The target is a Stage 0 sporulation protein A homolog from Eubacteriales, possibly a single domain of it. The site spans a helical face and neighbouring loops, and the binder is a 65-residue helical minibinder.

Target sequence: MDNKIKVLIVEDDDDFAFLVRQHIAKETDMECVGVAANPNDAIRLSCKLLPHIVLMDLNLSISDLDGVETAKNIRIQSGAKIIILTSLESVKIVEYAVKKAFASDYLFKSQFSILCDTIRQVAGGTTPHQILIRKLILEDLSSAERGVLELMIGNDIGIKSANKTISNQKTSILKKLGLKNTNELIKLLG

Starting binder: SEIEERYERMSERQKEIAERALKEISRRYGIPEEEEEFRAVLFGAVSKGEYDEERIARLLRKLES

This is the structural model for those sequences.
């Protein structure tokens, strides 16, 4: 009965948010648990309502892609998976946003028809898009750094390097990914 | 179709709201006007009174700013 996919909408355009809510409401296997129009409410409601999926607009204010940092913080603080939903159809902007938000998928707002199917796929497990996005997120890591990353998320295979060398590579990984500590890395990539 | 039957049962005012909203939302977000899920969602909301004159008026004001 309460096995519905819980979806939070983060969108400051209340007409688009209304349309998305109506689309979700037609489906029996999902429900909209809330709508947030700004970064602070998005993080607060994500932590309070514990949605499975957050639909995240890239622009919650006029000019700065503040949806990207908000999405990353929602993932770290609530564990929700992020689907970016954007009017910005620039390949470079989308690539940047997906990488920096550690998003699970993205859709253009013009792709309205496949929204609920995308929600189901992301909620149901690991998708091909998630695998490709992970490769993109990790593309700047060296082979050695990728090995240390696996150790940091708990997939250790017997690394015998000196503690100082591993510590330096952990610092480099965190810097390249823009993360504060190993706990954030585990939450986003583990 | 069920979408067309729903449209035909709407009042003339509801049809006017539906047609205007379909055009303006399509233009604003790039959703094709003929897309069946979009039409089903919008016409459903209009027919139930959940998308009304107040909502379309608000949308149009946003386009002027």
């Amino acid at each position: 009965m309460d096995n519905k996919i819980k979806v939070l909408i983060v969108e400051d355009d209340d007409d688009f948010a209304f349309l998305v809510r109506q689309h979700i409401a037609k489906e029996t296997d999902m429900e909209c648990v809330g709508v947030a129009a700004n970064p602070n409410d998005a993080i607060r409601l994500s932590c309070k309502l514990l949605p499975h999926i957050v639909l995240m607009d890239l622009n919650l204010s006029i000019s700065d892609l503040d949806g990207v940092e908000t999405a990353k913080n929602i993932r770290i603080q609530s564990g929700a998976k992020i689907i970016i939903l954007t009017s910005l159809e620039s390949v470079k902007i989308v690539e940047y946003a997906v990488k920096k938000a550690f998003a699970s998928d993205y859709l253009f707002k013009s792709q309205f028809s496949i929204l609920c199917d995308t929600i189901r796929q992301v909620a149901g497990g690991t998708t091909p898009h998630q695998i490709l996005i992970r490769k993109l997120i990790l593309e700047d890591l060296s082979s050695a750094e990728r090995g240390v990353l696996e150790l940091m998320i708990g997939n250790d295979i017997g690394i015998k390097s000196a503690n100082k060398t591993i510590s330096n590579q952990k610092t480099s990984i965190l810097k390249k990914l823009g993360l504060k500590n190993t706990n954030e890395l585990i939450k986003l990539l583990g | 179709s069920e979408i067309e039957e729903r449209y035909e049962r709407m009042s003339e005012r509801q049809k006017e709201i539906a047609e205007r909203a379909l055009k303006e939302i399509s233009r604003r977000y790039g959703i094709p006007e003929e897309e069946e899920e979009f039409r089903a969602v919008l016409f459903g909301a209009v027919s139930k009174g959940e998308y009304d004159e107040e909502r379309i008026a608000r949308l149009l004001r946003k386009l002027e700013s």

On the target, an acidic stretch (Asp13, Asp14, Asp15) leads into helical Phe16, Phe18, Leu19, Gln22, His23 and Lys26, while a separate loop supplies Lys109, Ser110, Phe112 and Ser113. All structures, and all judgements of whether binding rises, falls or holds, come from computation rather than measurement. Each candidate is built on the running best, initially the starting binder. Replacements are always in the binder.

## Position 41

The first candidate, p.Val41Ser, replaces a third-helix valine that packs against target Gln22, His23, Lys26 and Phe112. In this variant, predicted binding is much weaker than in the running best. No reliable complex emerges, probably because small, polar serine cannot supply the nonpolar surface that links the target's helix and loop.

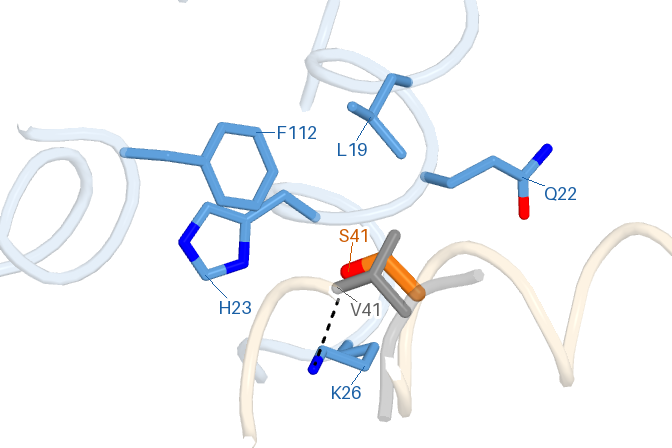
The p.Val41Ser site, with the old side chain gray, the new one orange, and target Leu19, Gln22, His23, Lys26 and Phe112 blue. Each close-up shows one of several predicted models, with close polar atoms joined by dashes; the text goes by what most predictions agree on, which may be fewer bonds.

## Positions 29, 55 and 62

This candidate combines p.Tyr29Ser, p.Arg55Asn and p.Lys62His. Tyr29 hydrogen-bonds to target Asp13 and Ser110 and lies against Phe16; Arg55 pairs with Asp15 and touches Phe18; Lys62 forms salt bridges with Asp13, Asp14 and Asp15. The binder is now expected to bind far less readily. Its placement is uncertain, and losing both an aromatic ring and positive charge opposite the aspartates is a plausible cause.

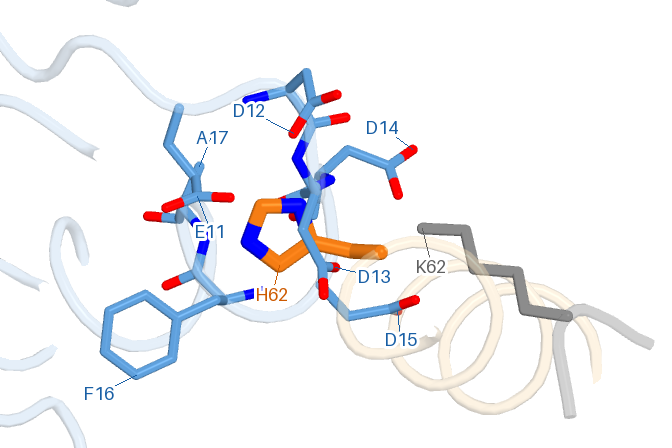
The p.Lys62His replacement, overlaid on the earlier pose near target Asp13, Asp14 and Asp15.

## Position 31

Binder Ile31, in a loop, rests on target Ser110 and Phe112. Carrying p.Ile31Ser, the design is predicted to be a much weaker binder than the running best. No dependable pose is found, suggesting that the target loop needs a substantial hydrophobic partner here.

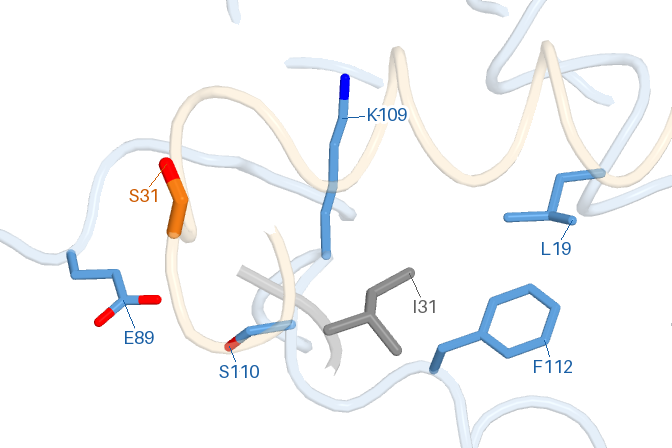
The p.Ile31Ser replacement, overlaid on the earlier pose near target Ser110 and Phe112.

## Position 37

The replacement p.Glu37Trp changes a third-helix glutamate lying against target Ser113. The variant's computed binding is far weaker than that of the running best. Its docking is unresolved; a rigid indole may be too bulky for a spot that accommodates flexible, polar glutamate.

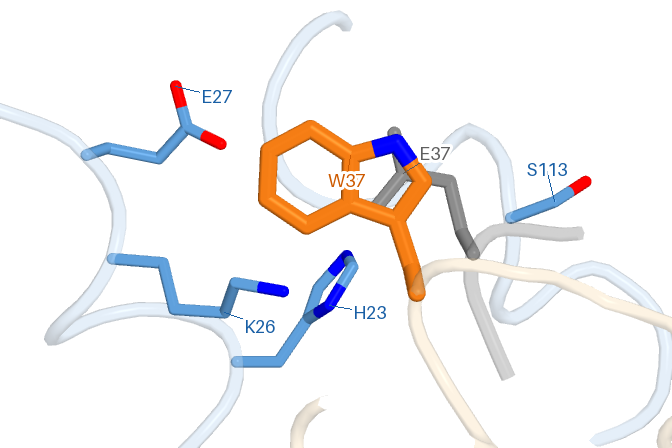
The p.Glu37Trp site with target His23, Lys26, Glu27 and Ser113.

## Position 38

Binder Phe38 contacts target Leu19 and Phe112. With p.Phe38Tyr, the binder is predicted to bind about as before, and the running best stays. Tyrosine keeps Phe112 but loses Leu19, so the added hydroxyl seems tolerated without offering an advantage.

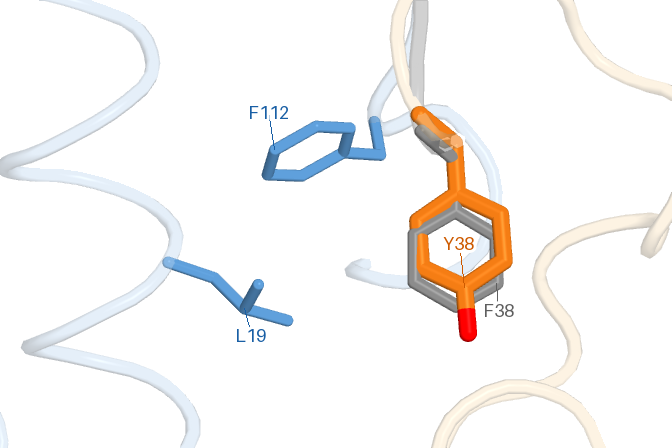
The p.Phe38Tyr site with target Leu19 and Phe112.

## Positions 38, 45 and 50

Here p.Phe38Leu accompanies p.Ala45Lys and p.Glu50Lys. Phe38 meets target Leu19 and Phe112, Ala45 sits against Phe18 and Gln22, and Glu50 hydrogen-bonds to Gln22. The candidate is modelled as a much weaker binder. It cannot be placed with confidence. A long, charged lysine may crowd the alanine's space, although the individual effects cannot be separated.

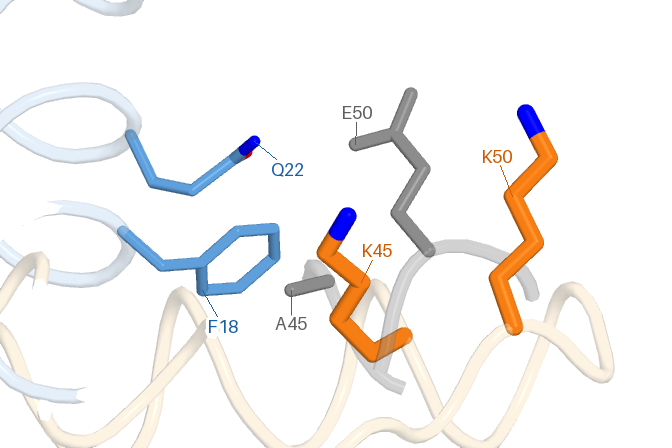
The p.Ala45Lys and p.Glu50Lys replacements, overlaid on the earlier pose near target Phe18 and Gln22.

## Position 6

Binder Arg6, in the first helix, has no stable target contact. In the p.Arg6Leu variant, predicted binding is stronger, and it becomes the running best.

Leucine also stays clear of the target, but contacts shift elsewhere. Binder Tyr29 gains packing on Leu19 and a hydrogen bond to the Phe16 backbone while losing its bond to Ser110; Glu37 reaches His23, and Phe38 loosens from Phe112. The effect is presumably indirect, perhaps through the binder's fold.

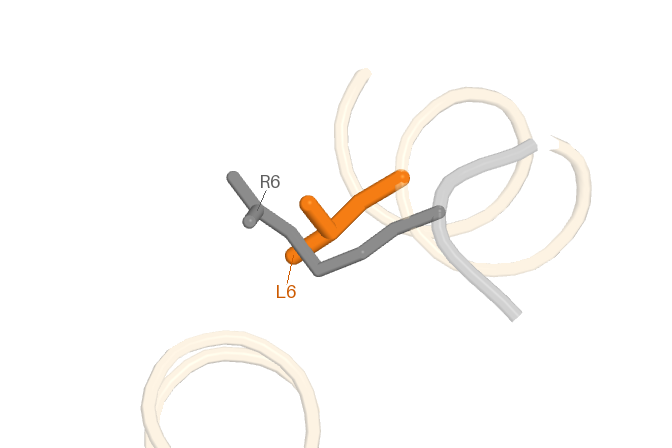
The p.Arg6Leu site, with no target residue close enough to draw.

## Positions 25, 30 and 35

The next replacements are p.Ile25Val, p.Gly30Asn and p.Glu35Phe. Ile25 touches target Leu19, Gly30 grazes Ser110, and Glu35 lies against Ser113. The binder is now expected to bind far less readily.

Val25 and Phe35 keep the same partners and Asn30 packs against Ser110, while binder Phe38 regains Phe112 and Ala45 loses Gln22. These contacts do not explain so large a decline.

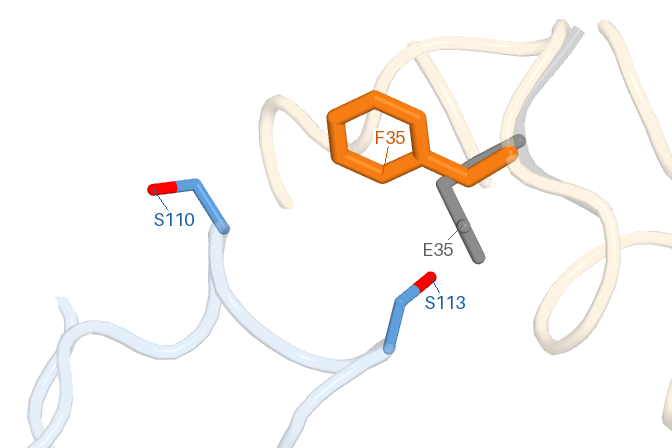
The p.Glu35Phe site with target Ser110 and Ser113.

## Positions 31, 40 and 50

This candidate joins p.Ile31Pro, p.Ala40Asp and p.Glu50Ile. Ile31 covers target Ser110 and Phe112, Ala40 brushes Lys26, and Glu50 hydrogen-bonds to Gln22. It is predicted to be a much weaker binder than the running best. No convincing complex forms. Losing Ile31 is a reasonable suspect given the serine result, and proline also constrains the loop backbone.

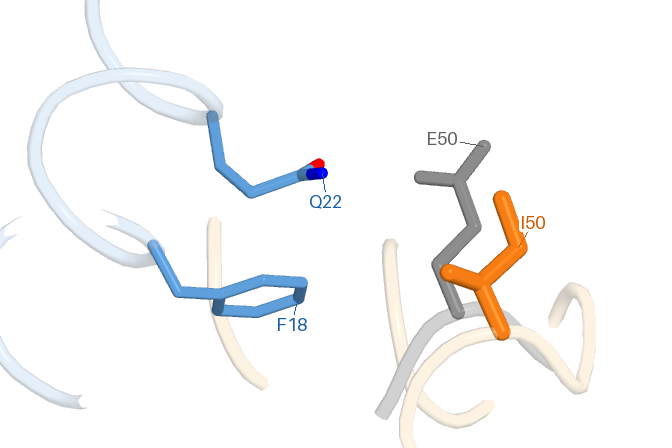
The p.Glu50Ile replacement, overlaid on the earlier pose near target Phe18 and Gln22.

## Positions 25, 35 and 38

Now p.Ile25Val is combined with p.Glu35Ser and p.Phe38Leu. Ile25 contacts target Leu19, Glu35 contacts Ser113, and Phe38 only skims Phe112. Computed binding is stronger than in the running best, and all three replacements are carried forward.

Val25 retains Leu19, Ser35 hydrogen-bonds to Ser113, and Leu38 packs against Phe112. Binder Glu37 adds packing on Phe112 and its own hydrogen bond to Ser113. Ala40 takes over Lys26 from Val41, while Ala45 and Glu50 loosen from Gln22. Smaller side chains may let the binder settle against the target loop. No single replacement can be credited, and Val25 and Leu38 each also occur in an earlier, unfavorable combination.

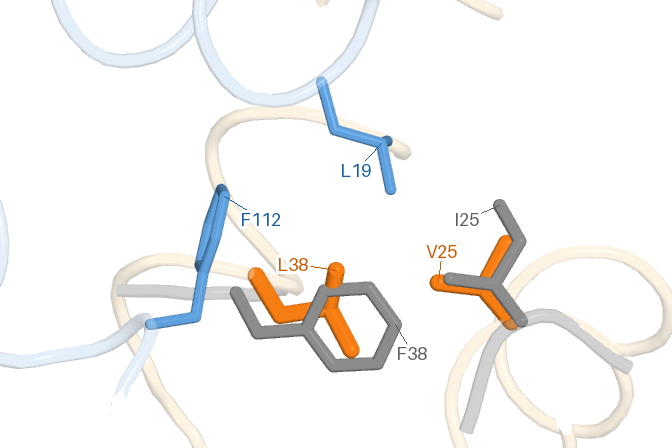
The p.Ile25Val and p.Phe38Leu sites with target Leu19 and Phe112.

## Positions 23, 56 and 60

The replacements p.Lys23Arg, p.Ile56Val and p.Leu60Arg affect residues without persistent target contacts. The binder is predicted to bind much as before, and they are not retained. The new side chains also stay off the target, consistent with the neutral result.

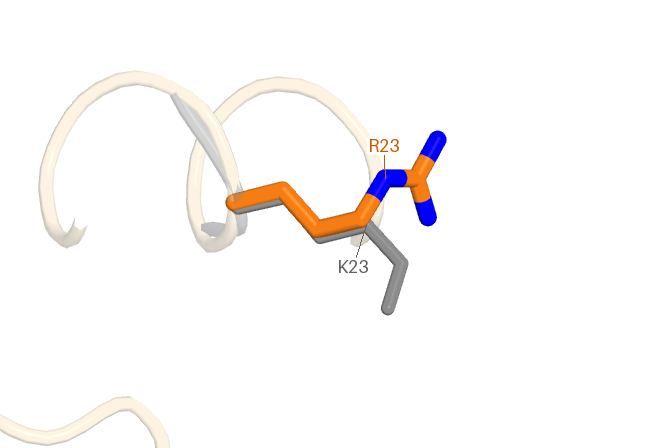
The p.Lys23Arg site, with no target residue close enough to draw.

## Positions 29, 41 and 55

This candidate carries p.Tyr29Ile, p.Val41Asp and p.Arg55His. Tyr29 engages target Asp13, Phe16 and Leu19; Val41 meets Leu19, Gln22, His23 and Phe112; Arg55 pairs with Asp15 and touches Phe18. It is modelled as a far weaker binder, with no trustworthy pose. Burying aspartate in place of valine is probably costly, and the tyrosine hydroxyl and arginine charge disappear too.

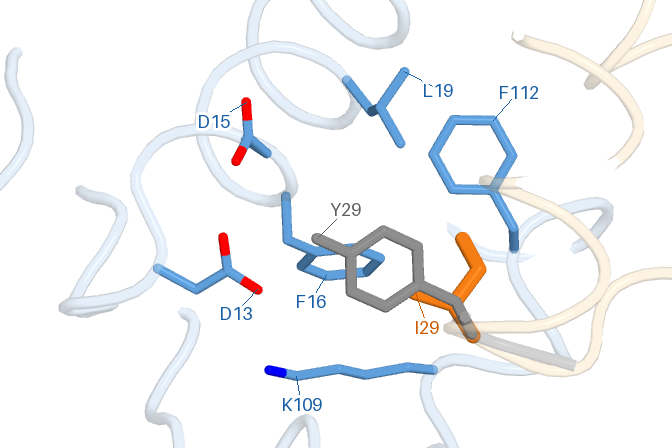
The p.Tyr29Ile replacement, overlaid on the earlier pose near target Asp13, Phe16 and Leu19.

## Positions 31, 42 and 59

Here p.Ile31Val, p.Leu42Ala and p.Leu59Val shorten side chains that contact, respectively, target Ser110 and Phe112, Leu19, and Asp15. Predicted binding is much weaker than in the running best. The binder's position is undetermined, possibly because these trims together leave gaps in the interface or in its own core.

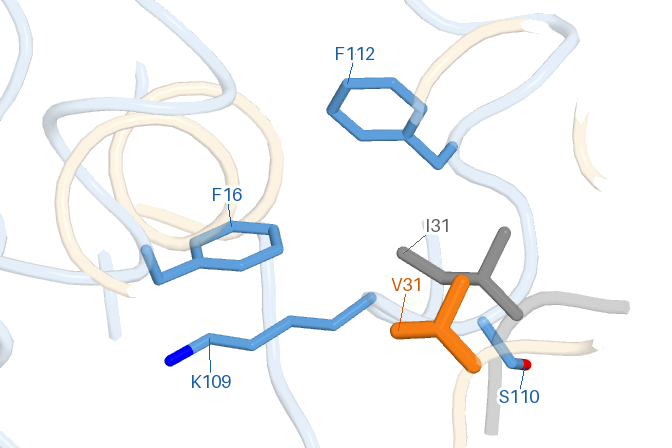
The p.Ile31Val replacement, overlaid on the earlier pose near target Phe16, Ser110 and Phe112.

## Positions 31, 50 and 55

The next set is p.Ile31Asp, p.Glu50Asp and p.Arg55Glu. Ile31 rests on target Ser110 and Phe112, Glu50 grazes Phe18 and Gln22, and Arg55 contacts Asp15 and Phe18. The binder is now expected to bind far less readily. No reliable arrangement emerges. Glutamate would likely repel Asp15, and aspartate is a poor partner for the Phe112 ring.

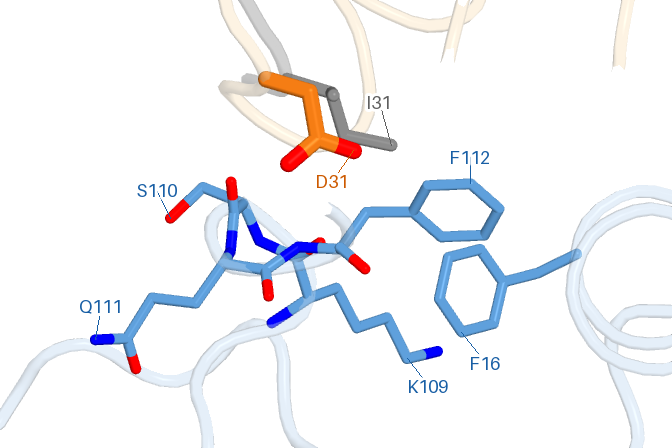
The p.Ile31Asp replacement, overlaid on the earlier pose near target Lys109, Ser110 and Phe112.

## Positions 37, 38 and 59

This candidate combines p.Glu37Asp, p.Leu38Trp and p.Leu59Ile. Glu37 packs on target His23, Phe112 and Ser113 and hydrogen-bonds to Ser113; Leu38 touches Phe112 and Leu59 touches Asp15. It is predicted to be a much weaker binder.

Asp37 keeps only His23, Trp38 spans Leu19 and Phe112, and Ile59 retains Asp15. Binder Tyr51 gains Leu19 and a bond to the Asp15 backbone, but Val25 and Tyr29 lose Leu19, and Ser35 loses its Ser113 bond. A shorter acid beside a bulkier ring may unseat the binder from the loop.

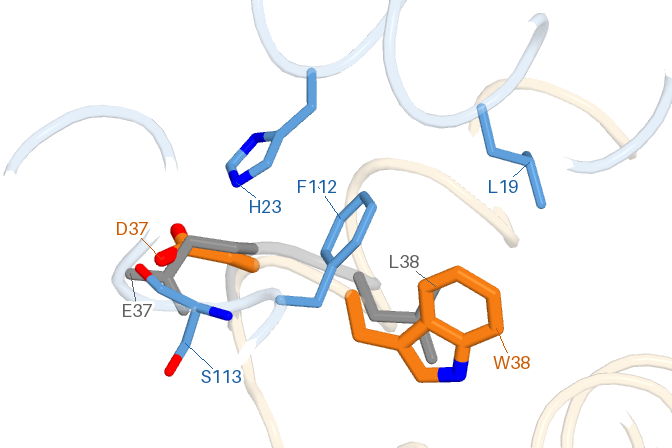
The p.Glu37Asp and p.Leu38Trp sites with target Leu19, His23, Phe112 and Ser113.

## Positions 41, 42 and 50

The replacements are p.Val41Ile, p.Leu42Phe and p.Glu50Pro. Val41 contacts target Leu19, Gln22, His23 and Phe112, Leu42 contacts Leu19, and Glu50 skims Phe18 and Gln22. The variant's computed binding is far weaker than that of the running best.

Ile41 and Phe42 keep those partners, while Pro50 makes no steady contact. Binder Arg28 gains a salt bridge to Asp15, but Ser35 and Glu37 lose their hydrogen bonds to Ser113 and Leu38 leaves Phe112. Extra bulk may prop the interface open, though proline could also contribute.

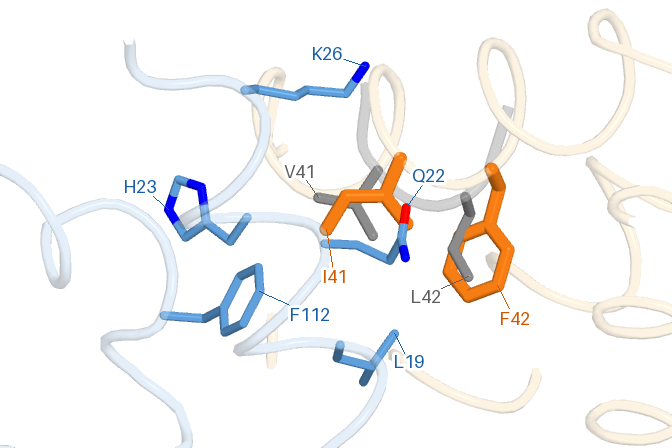
The p.Val41Ile and p.Leu42Phe sites with target Leu19, Gln22, His23 and Phe112.

## The final design

The overall best carries p.Arg6Leu, p.Ile25Val, p.Glu35Ser and p.Phe38Leu. It is predicted to bind far more strongly than the starting binder, with a confidently modelled interface.

Final binder: SEIEELYERMSERQKEIAERALKEVSRRYGIPEESEELRAVLFGAVSKGEYDEERIARLLRKLES

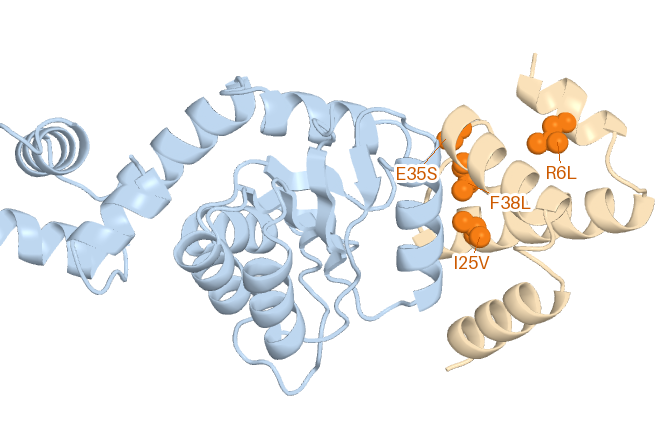
The final complex, with the target pale blue, the binder pale orange and side chains that differ from the start as orange spheres.

## What the target asks of a binder

The predictions favor closely fitted hydrophobic side chains over target Leu19 and Phe112. Binder Ile31 and Val41 have the clearest support, since serine at either position alone sharply lowers predicted binding. Val25, Leu38 and Leu42 complete this surface, with Ala45 and Tyr51 against target Phe18.

Around it, the favored design offers complementary polar groups. Binder Arg28, Arg55 and Lys62 face the target's aspartates, Tyr29 combines ring packing with a hydrogen bond to Asp13, and Ser35 and Glu37 hydrogen-bond to Ser113. Away from the interface, leucine is favored over arginine at binder position 6.

The predictions argue against serine at binder positions 31 and 41 and tryptophan at 37. On evidence from combined replacements only, they also discourage burying acids, removing positive charge opposite the aspartates, and adding bulk at positions 41 and 42.